# Fitting a nanobody to a DUF2808 domain

The site on this DUF2808 domain-containing protein from Cyanophyceae poses a mixed chemical problem. A short helix and a loop histidine lie near loops rich in arginine, so a binder must cover nonpolar surface while accommodating polar and charged groups. Nothing here has been assayed: all structures and all effects on binding are model predictions.

Target: MEFRPSDRLLALLASTHGPMSDSHINVGPIACRLSQLTVFTNDANPPFSETVLQSHQPFSLKVIVEFSGPGAIALMPLAPAIQVEFYTKPLSPETGTILGSIQVNTRPDVLMYEPTINLGTPLSIGLRPKTIYRIGAVLRVGALDWPSLITGYTEEVTVEIYARVERSK

Starting nanobody: EVKLVESGGGLVQPGGSLRLSCAASGSILSLEDMGWYRQTPGKQRDLVADIDDRRDIKYGDSVKGRFTISRDNTKNTVYLQMNSLKPEDTAVYYCYGDFEDGPVYWGQGTQVTVSS

Predicted complex (target, then binder):
Amino acid sequence: MEFRPSDRLLALLASTHGPMSDSHINVGPIACRLSQLTVFTNDANPPFSETVLQSHQPFSLKVIVEFSGPGAIALMPLAPAIQVEFYTKPLSPETGTILGSIQVNTRPDVLMYEPTINLGTPLSIGLRPKTIYRIGAVLRVGALDWPSLITGYTEEVTVEIYARVERSK
Amino acid sequence: EVKLVESGGGLVQPGGSLRLSCAASGSILSLEDMGWYRQTPGKQRDLVADIDDRRDIKYGDSVKGRFTISRDNTKNTVYLQMNSLKPEDTAVYYCYGDFEDGPVYWGQGTQVTVSS
């Protein structure tokens, strides 16, 4: 199974070889922080991001998008789209692949959002067993068909995919 | 190159049975895991059953007790016996095979439809 990433986004990410830091974006009186990319398998609120996934175990990704600054409250009722694309890349130099995306519109008086996707099992979406992947997220705030008002990205996290737990004799 | 060829899908009434087969051919001397996933329209692929070369078996929760996976290592073939079929078992069933330290191979899928 192959995923088709956004050409612009992947071209930018493909030029990067090391881990990227979480974005903190300022546009006039609006600040936006994209952080805490989390890989998890069971609970909606896990204490830590998983560093190991079983190849047949469904998993999820989430990120925190937090707005602040004097303009942020005014922006929320305008309901721009928060679009988050989650991507993966194996150890370099390969081009990254989109794992999935989610859109959430802002709401009045809400400044913190946790866009979350459920991805099925690593095997089913093309993550090979016994392979290490880096996972990241890219944020766009605005309209899907027009240039984004805010863009940013997370620090990447590393996960290893295990085939299965074997029993000792 | 490894090819996976699925067979045995079709239409069956609720309560009925089907047996799926998936034969691996080509350069296949070191397959570790074989098994089945299924996908309903608009949904993600779900694990149905997995069996490794040491006969350790894992089933998806919704099929335990009704489906049985087995494997013939001399023919590099995996079988899925599906009993007590329900309408919610309607899906495309995909066979897969996993090499030690190599790629994962998928079949093209076979349709199973459970309908009155």

Numbering runs sequentially along each chain and follows no antibody scheme. Initially, the binder's Tyr37, Leu47, Tyr96, Val104 and Trp106 cover a patch formed by target His56, Leu123 and Ser124. Binder Asp50, Asp52 and Asp56 form salt bridges with target Arg164, and binder Glu32 pairs with target Lys130. Each candidate is built on, and compared with, the best design so far.

## CDR3 beside the target's proline

D98K is predicted to be severely damaging. Binder Asp98 only grazes target Pro129, and with lysine the model cannot place the binder reliably. Positive charge may be unwelcome near target Arg128 and Lys130, though no contact establishes this.

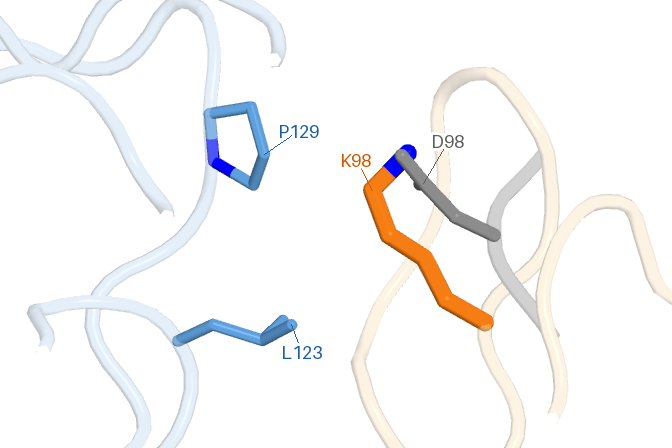
D98K near target Leu123 and Pro129, with the old side chain gray, the new one orange and target residues blue. These views use one predicted model apiece and draw its polar contacts as dashes; the text counts only contacts that most of the models share.

## CDR2 and the histidine–arginine surface

D50S is favored by the calculation and is carried forward. Binder Asp50 had a hydrogen bond to target His56 and a salt bridge to Arg164. Serine still rests against the histidine and hydrogen-bonds to the arginine, while binder Asp33 gains a bond to His56. A small neutral side chain may relieve crowding among the binder's acids.

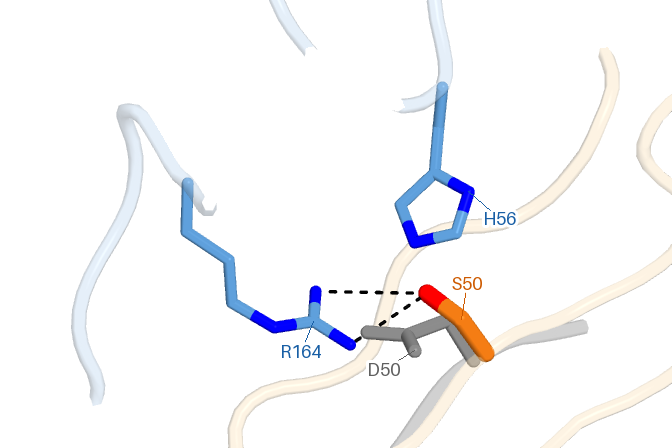
D50S with target His56 and Arg164.

D52L is predicted to bind far more weakly. It removes a CDR2 salt bridge to target Arg164, and no dependable binding arrangement emerges. In this background, the charge pair may be hard to spare.

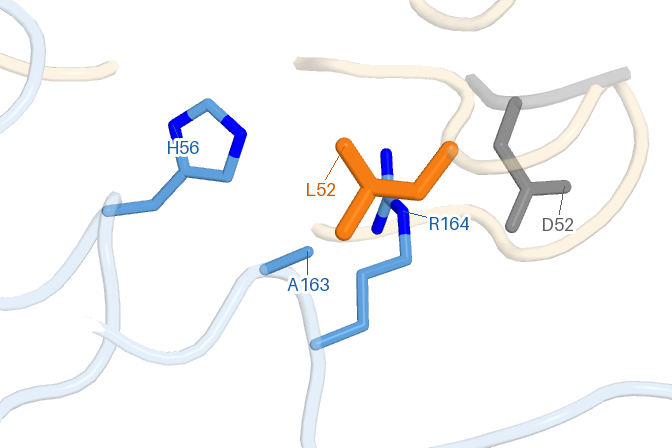
D52L laid onto the earlier design's pose, with target His56, Ala163 and Arg164.

With K58L, the modelled interaction gets stronger, and the substitution stays. The CDR2 lysine only skimmed target Gln54, His56 and Arg164, whereas leucine lies against the latter two. It plausibly adds nonpolar contact while removing a positive charge beside the arginine.

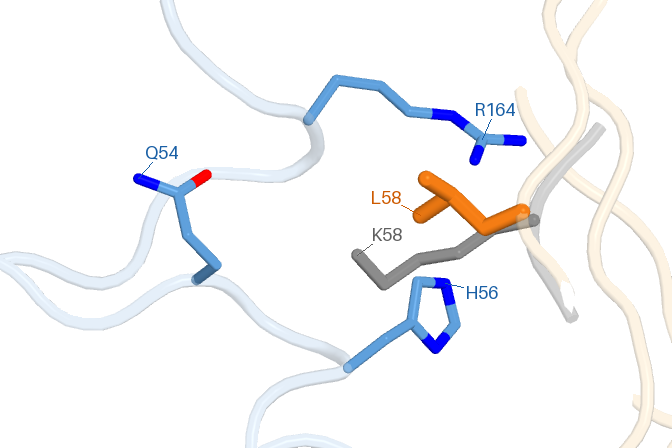
K58L with target Gln54, His56 and Arg164.

## Across the CDR loops

The candidate combining D33L, R54F and D98N ranks far worse. Binder Asp33, in CDR1, had bonded to target His56 and paired with Arg164; binder Asp98 touched target Pro129, and binder Arg54 had no stable partner. The new complex is too uncertain to interpret. Losing Asp33's polar contacts is a plausible cause, but no substitution is isolated.

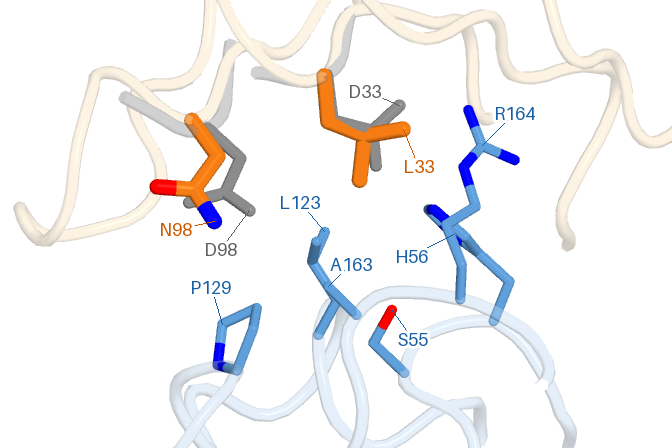
D33L and D98N laid onto the earlier design's pose, near target His56, Pro129 and Arg164.

Together, D33E, D52L and D98I are predicted to be advantageous, and all three enter the best design so far. Binder Glu33 keeps the hydrogen bond to target His56 but not the salt bridge to Arg164. Binder Leu52 trades its own salt bridge for contact along target Arg164, Val165 and Glu166. Binder Ile98 reaches target Leu123 as well as Pro129, a natural nonpolar match.

The credit cannot be divided. Because D52L alone was strongly disfavored, its effect appears to depend on context, which now also includes binder Leu58.

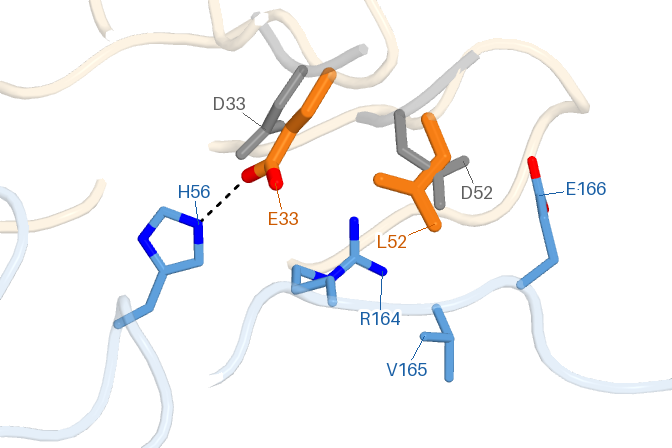
D52L and D33E with target His56, Arg164, Val165 and Glu166.

## The charged rim

D53N is strongly disfavored by the calculation. Binder Asp53, in CDR2, sits near the like-charged target Glu166, so neutralizing it might seem helpful, yet the model no longer settles on a binding mode. The contacts do not explain this.

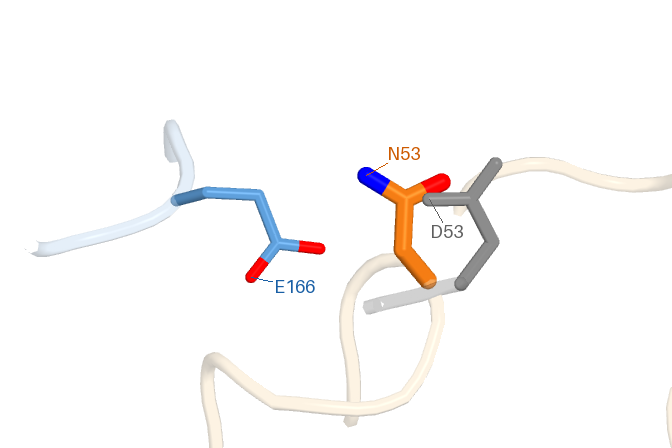
D53N laid onto the earlier design's pose, with target Glu166.

E100D is predicted to be tolerated, without a gain, so glutamate remains. Either acid at this CDR3 position hydrogen-bonds to target Lys130 through the binder's backbone, which probably explains why side-chain length matters little.

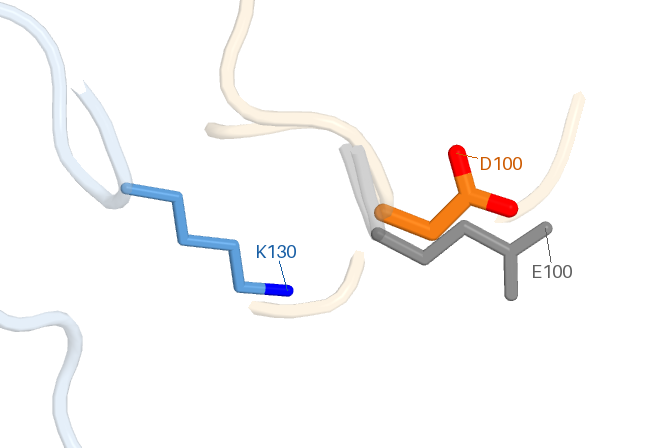
E100D with target Lys130.

I57T ranks about the same and is not adopted. The CDR2 isoleucine brushes target Arg164 and Arg167, while threonine makes backbone hydrogen bonds to both. Binder Ser50 meanwhile loses its close fit against Arg164, so the changes may offset each other.

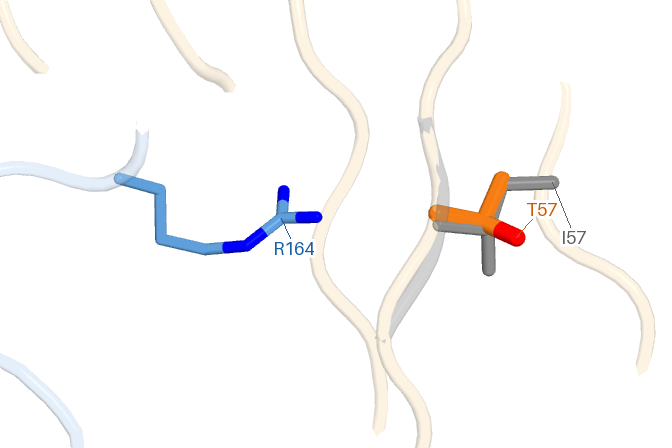
I57T with target Arg164.

With E33Q, I51L and G102S, the modelled interaction gets much weaker. Binder Gln33 preserves the bond to target His56, Leu51 loses the isoleucine's faint contact with target Arg164, and Ser102 adds a backbone bond to target Arg128. Elsewhere, binder Glu32 loses its salt bridge to target Lys130, and binder Ser50 shifts from Arg164 to His56. Those losses may outweigh the gains, but cannot be assigned to one substitution.

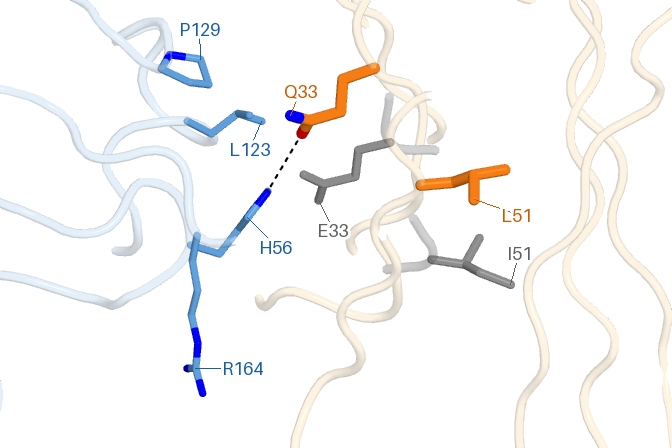
E33Q and I51L with target His56, Leu123, Pro129 and Arg164.

R55G leaves predicted binding essentially unchanged and is not kept. Arginine and glycine at this CDR2 position both make only marginal contact with target Glu166, suggesting that the side chain contributes little.

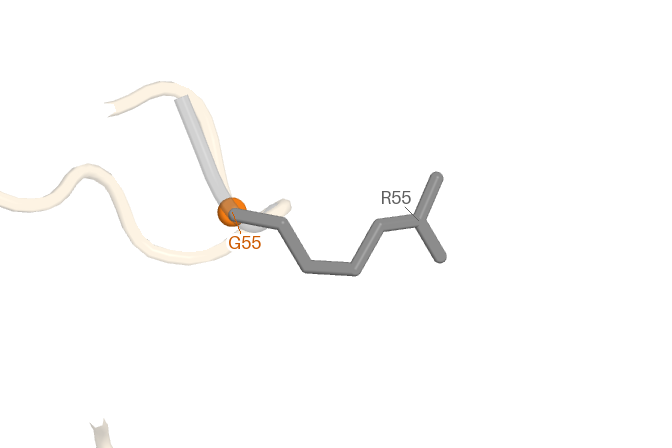
R55G, with no target residue close enough to be drawn.

D101Y is predicted to bind more weakly. Binder Asp101 lies at the fringe of target Arg128 and Lys130, and tyrosine merely grazes Arg128. The salt bridge from binder Glu32 to Lys130 disappears, as do some CDR2 contacts with target Glu166. An acid may suit this basic neighborhood even without pairing directly.

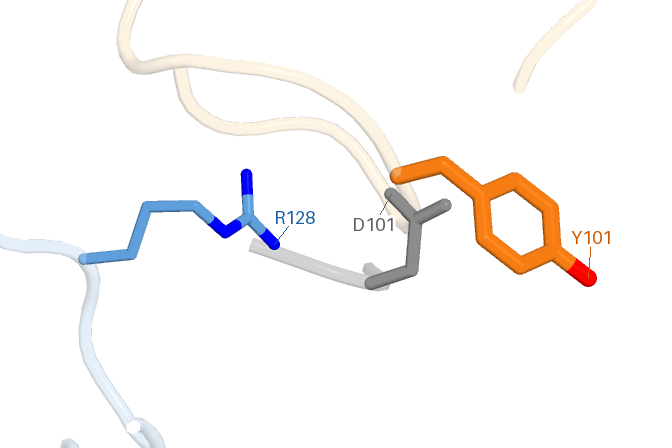
D101Y near target Arg128, with the old binder laid onto the new pose.

R55K is neutral in the calculation, so arginine stays. Lysine has the same slight contact with target Glu166. As with glycine, the result suggests that binder position 55 is permissive.

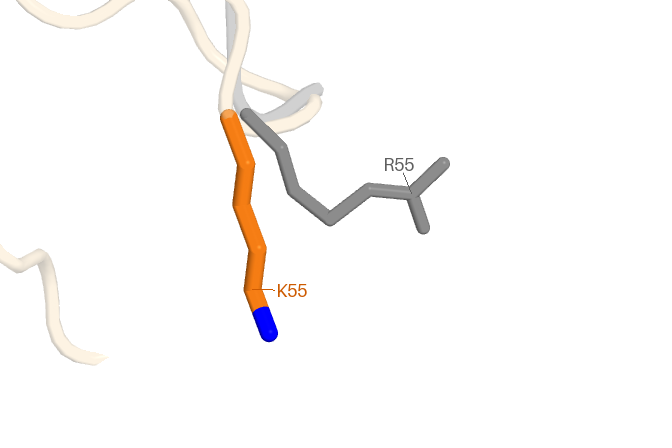
R55K, with no target residue close enough to be drawn.

## CDR2 along the Arg164–Glu166 loop

L52F ranks worse. Phenylalanine covers the same target residues as leucine, Arg164 to Glu166, and binder Glu33 gains a salt bridge to Arg164. However, binder Ser50 fits less closely against that arginine, and the backbone bond from binder Asp56 moves from Glu166 to Arg164. The larger ring may displace its neighbors.

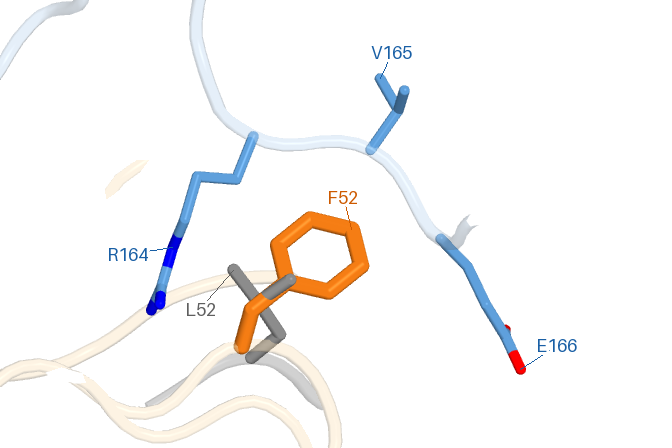
L52F with target Arg164, Val165 and Glu166.

L52I is also predicted to be damaging. Isoleucine contacts target Ala163 in place of the stretch that leucine covers. Binder Ser50 loses target Arg164, and binder Glu32 switches from target Lys130 to Arg128. Since the two side chains are isomers, branching next to the backbone is the likely difficulty.

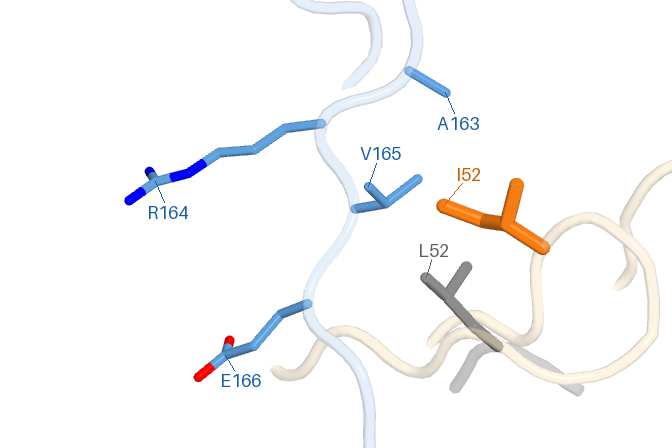
L52I with target Ala163, Arg164, Val165 and Glu166.

The combination of L52D, D53V and R54T is disfavored by the calculation. Binder Asp52 touches only target Arg164, without recovering its original salt bridge. Binder Val53 and Thr54 find no lasting partners, and the backbone bond from position 54 to target Glu166 goes. Binder Asp56 also loses Glu166, and binder Glu32 loses target Lys130. Reduced coverage of the loop may explain the result, though the individual effects are unresolved.

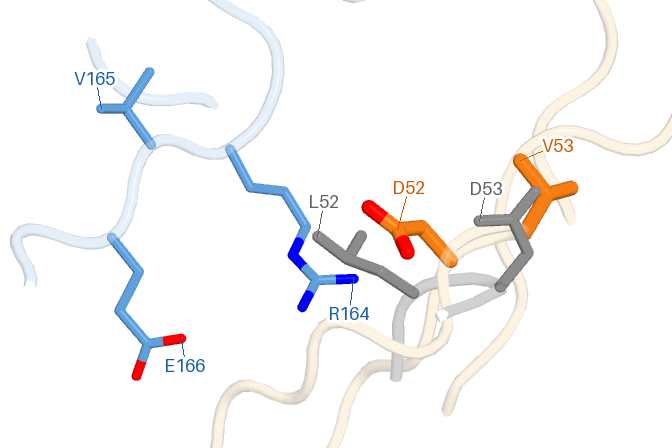
L52D and D53V with target Arg164, Val165 and Glu166.

## The whole interface

The best design overall carries D33E, D50S, D52L, K58L and D98I. It ranks far better than the starting nanobody, and its predicted interface is confident.

Final nanobody: EVKLVESGGGLVQPGGSLRLSCAASGSILSLEEMGWYRQTPGKQRDLVASILDRRDILYGDSVKGRFTISRDNTKNTVYLQMNSLKPEDTAVYYCYGIFEDGPVYWGQGTQVTVSS

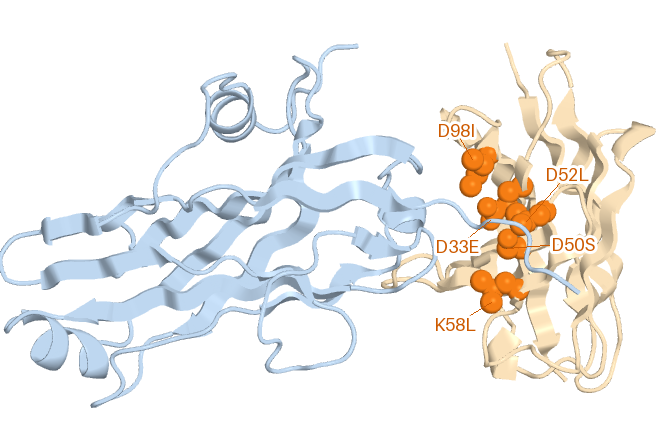
The final complex, with the target pale blue, the binder pale orange and side chains that differ from the start as orange spheres.

The predictions favor a binder that surrounds target His56 and Leu123 with aromatic and aliphatic side chains. Binder Tyr37, Leu47, Tyr96, Val104 and Trp106 do this throughout, with both tyrosines hydrogen-bonding to the histidine, although none was varied. Binder Ile98 extends that surface toward target Pro129, and an acid at binder position 33 gives His56 another polar partner.

Around target Arg164, the calculation prefers mixed chemistry to the original cluster of acids: a small hydroxyl at binder position 50, leucine at 58 and, in the company of the other retained substitutions, leucine at 52. Binder Asp56 supplies salt bridges to target Arg164 and Arg167. Binder Glu32 pairs with target Lys130, a contact missing from several lower-ranked candidates.

On the binder, the predictions argue against lysine at 98, phenylalanine or isoleucine at 52, asparagine at 53 and tyrosine at 101. Positions 55, 57 and 100 accept the alternatives tried, with no predicted gain.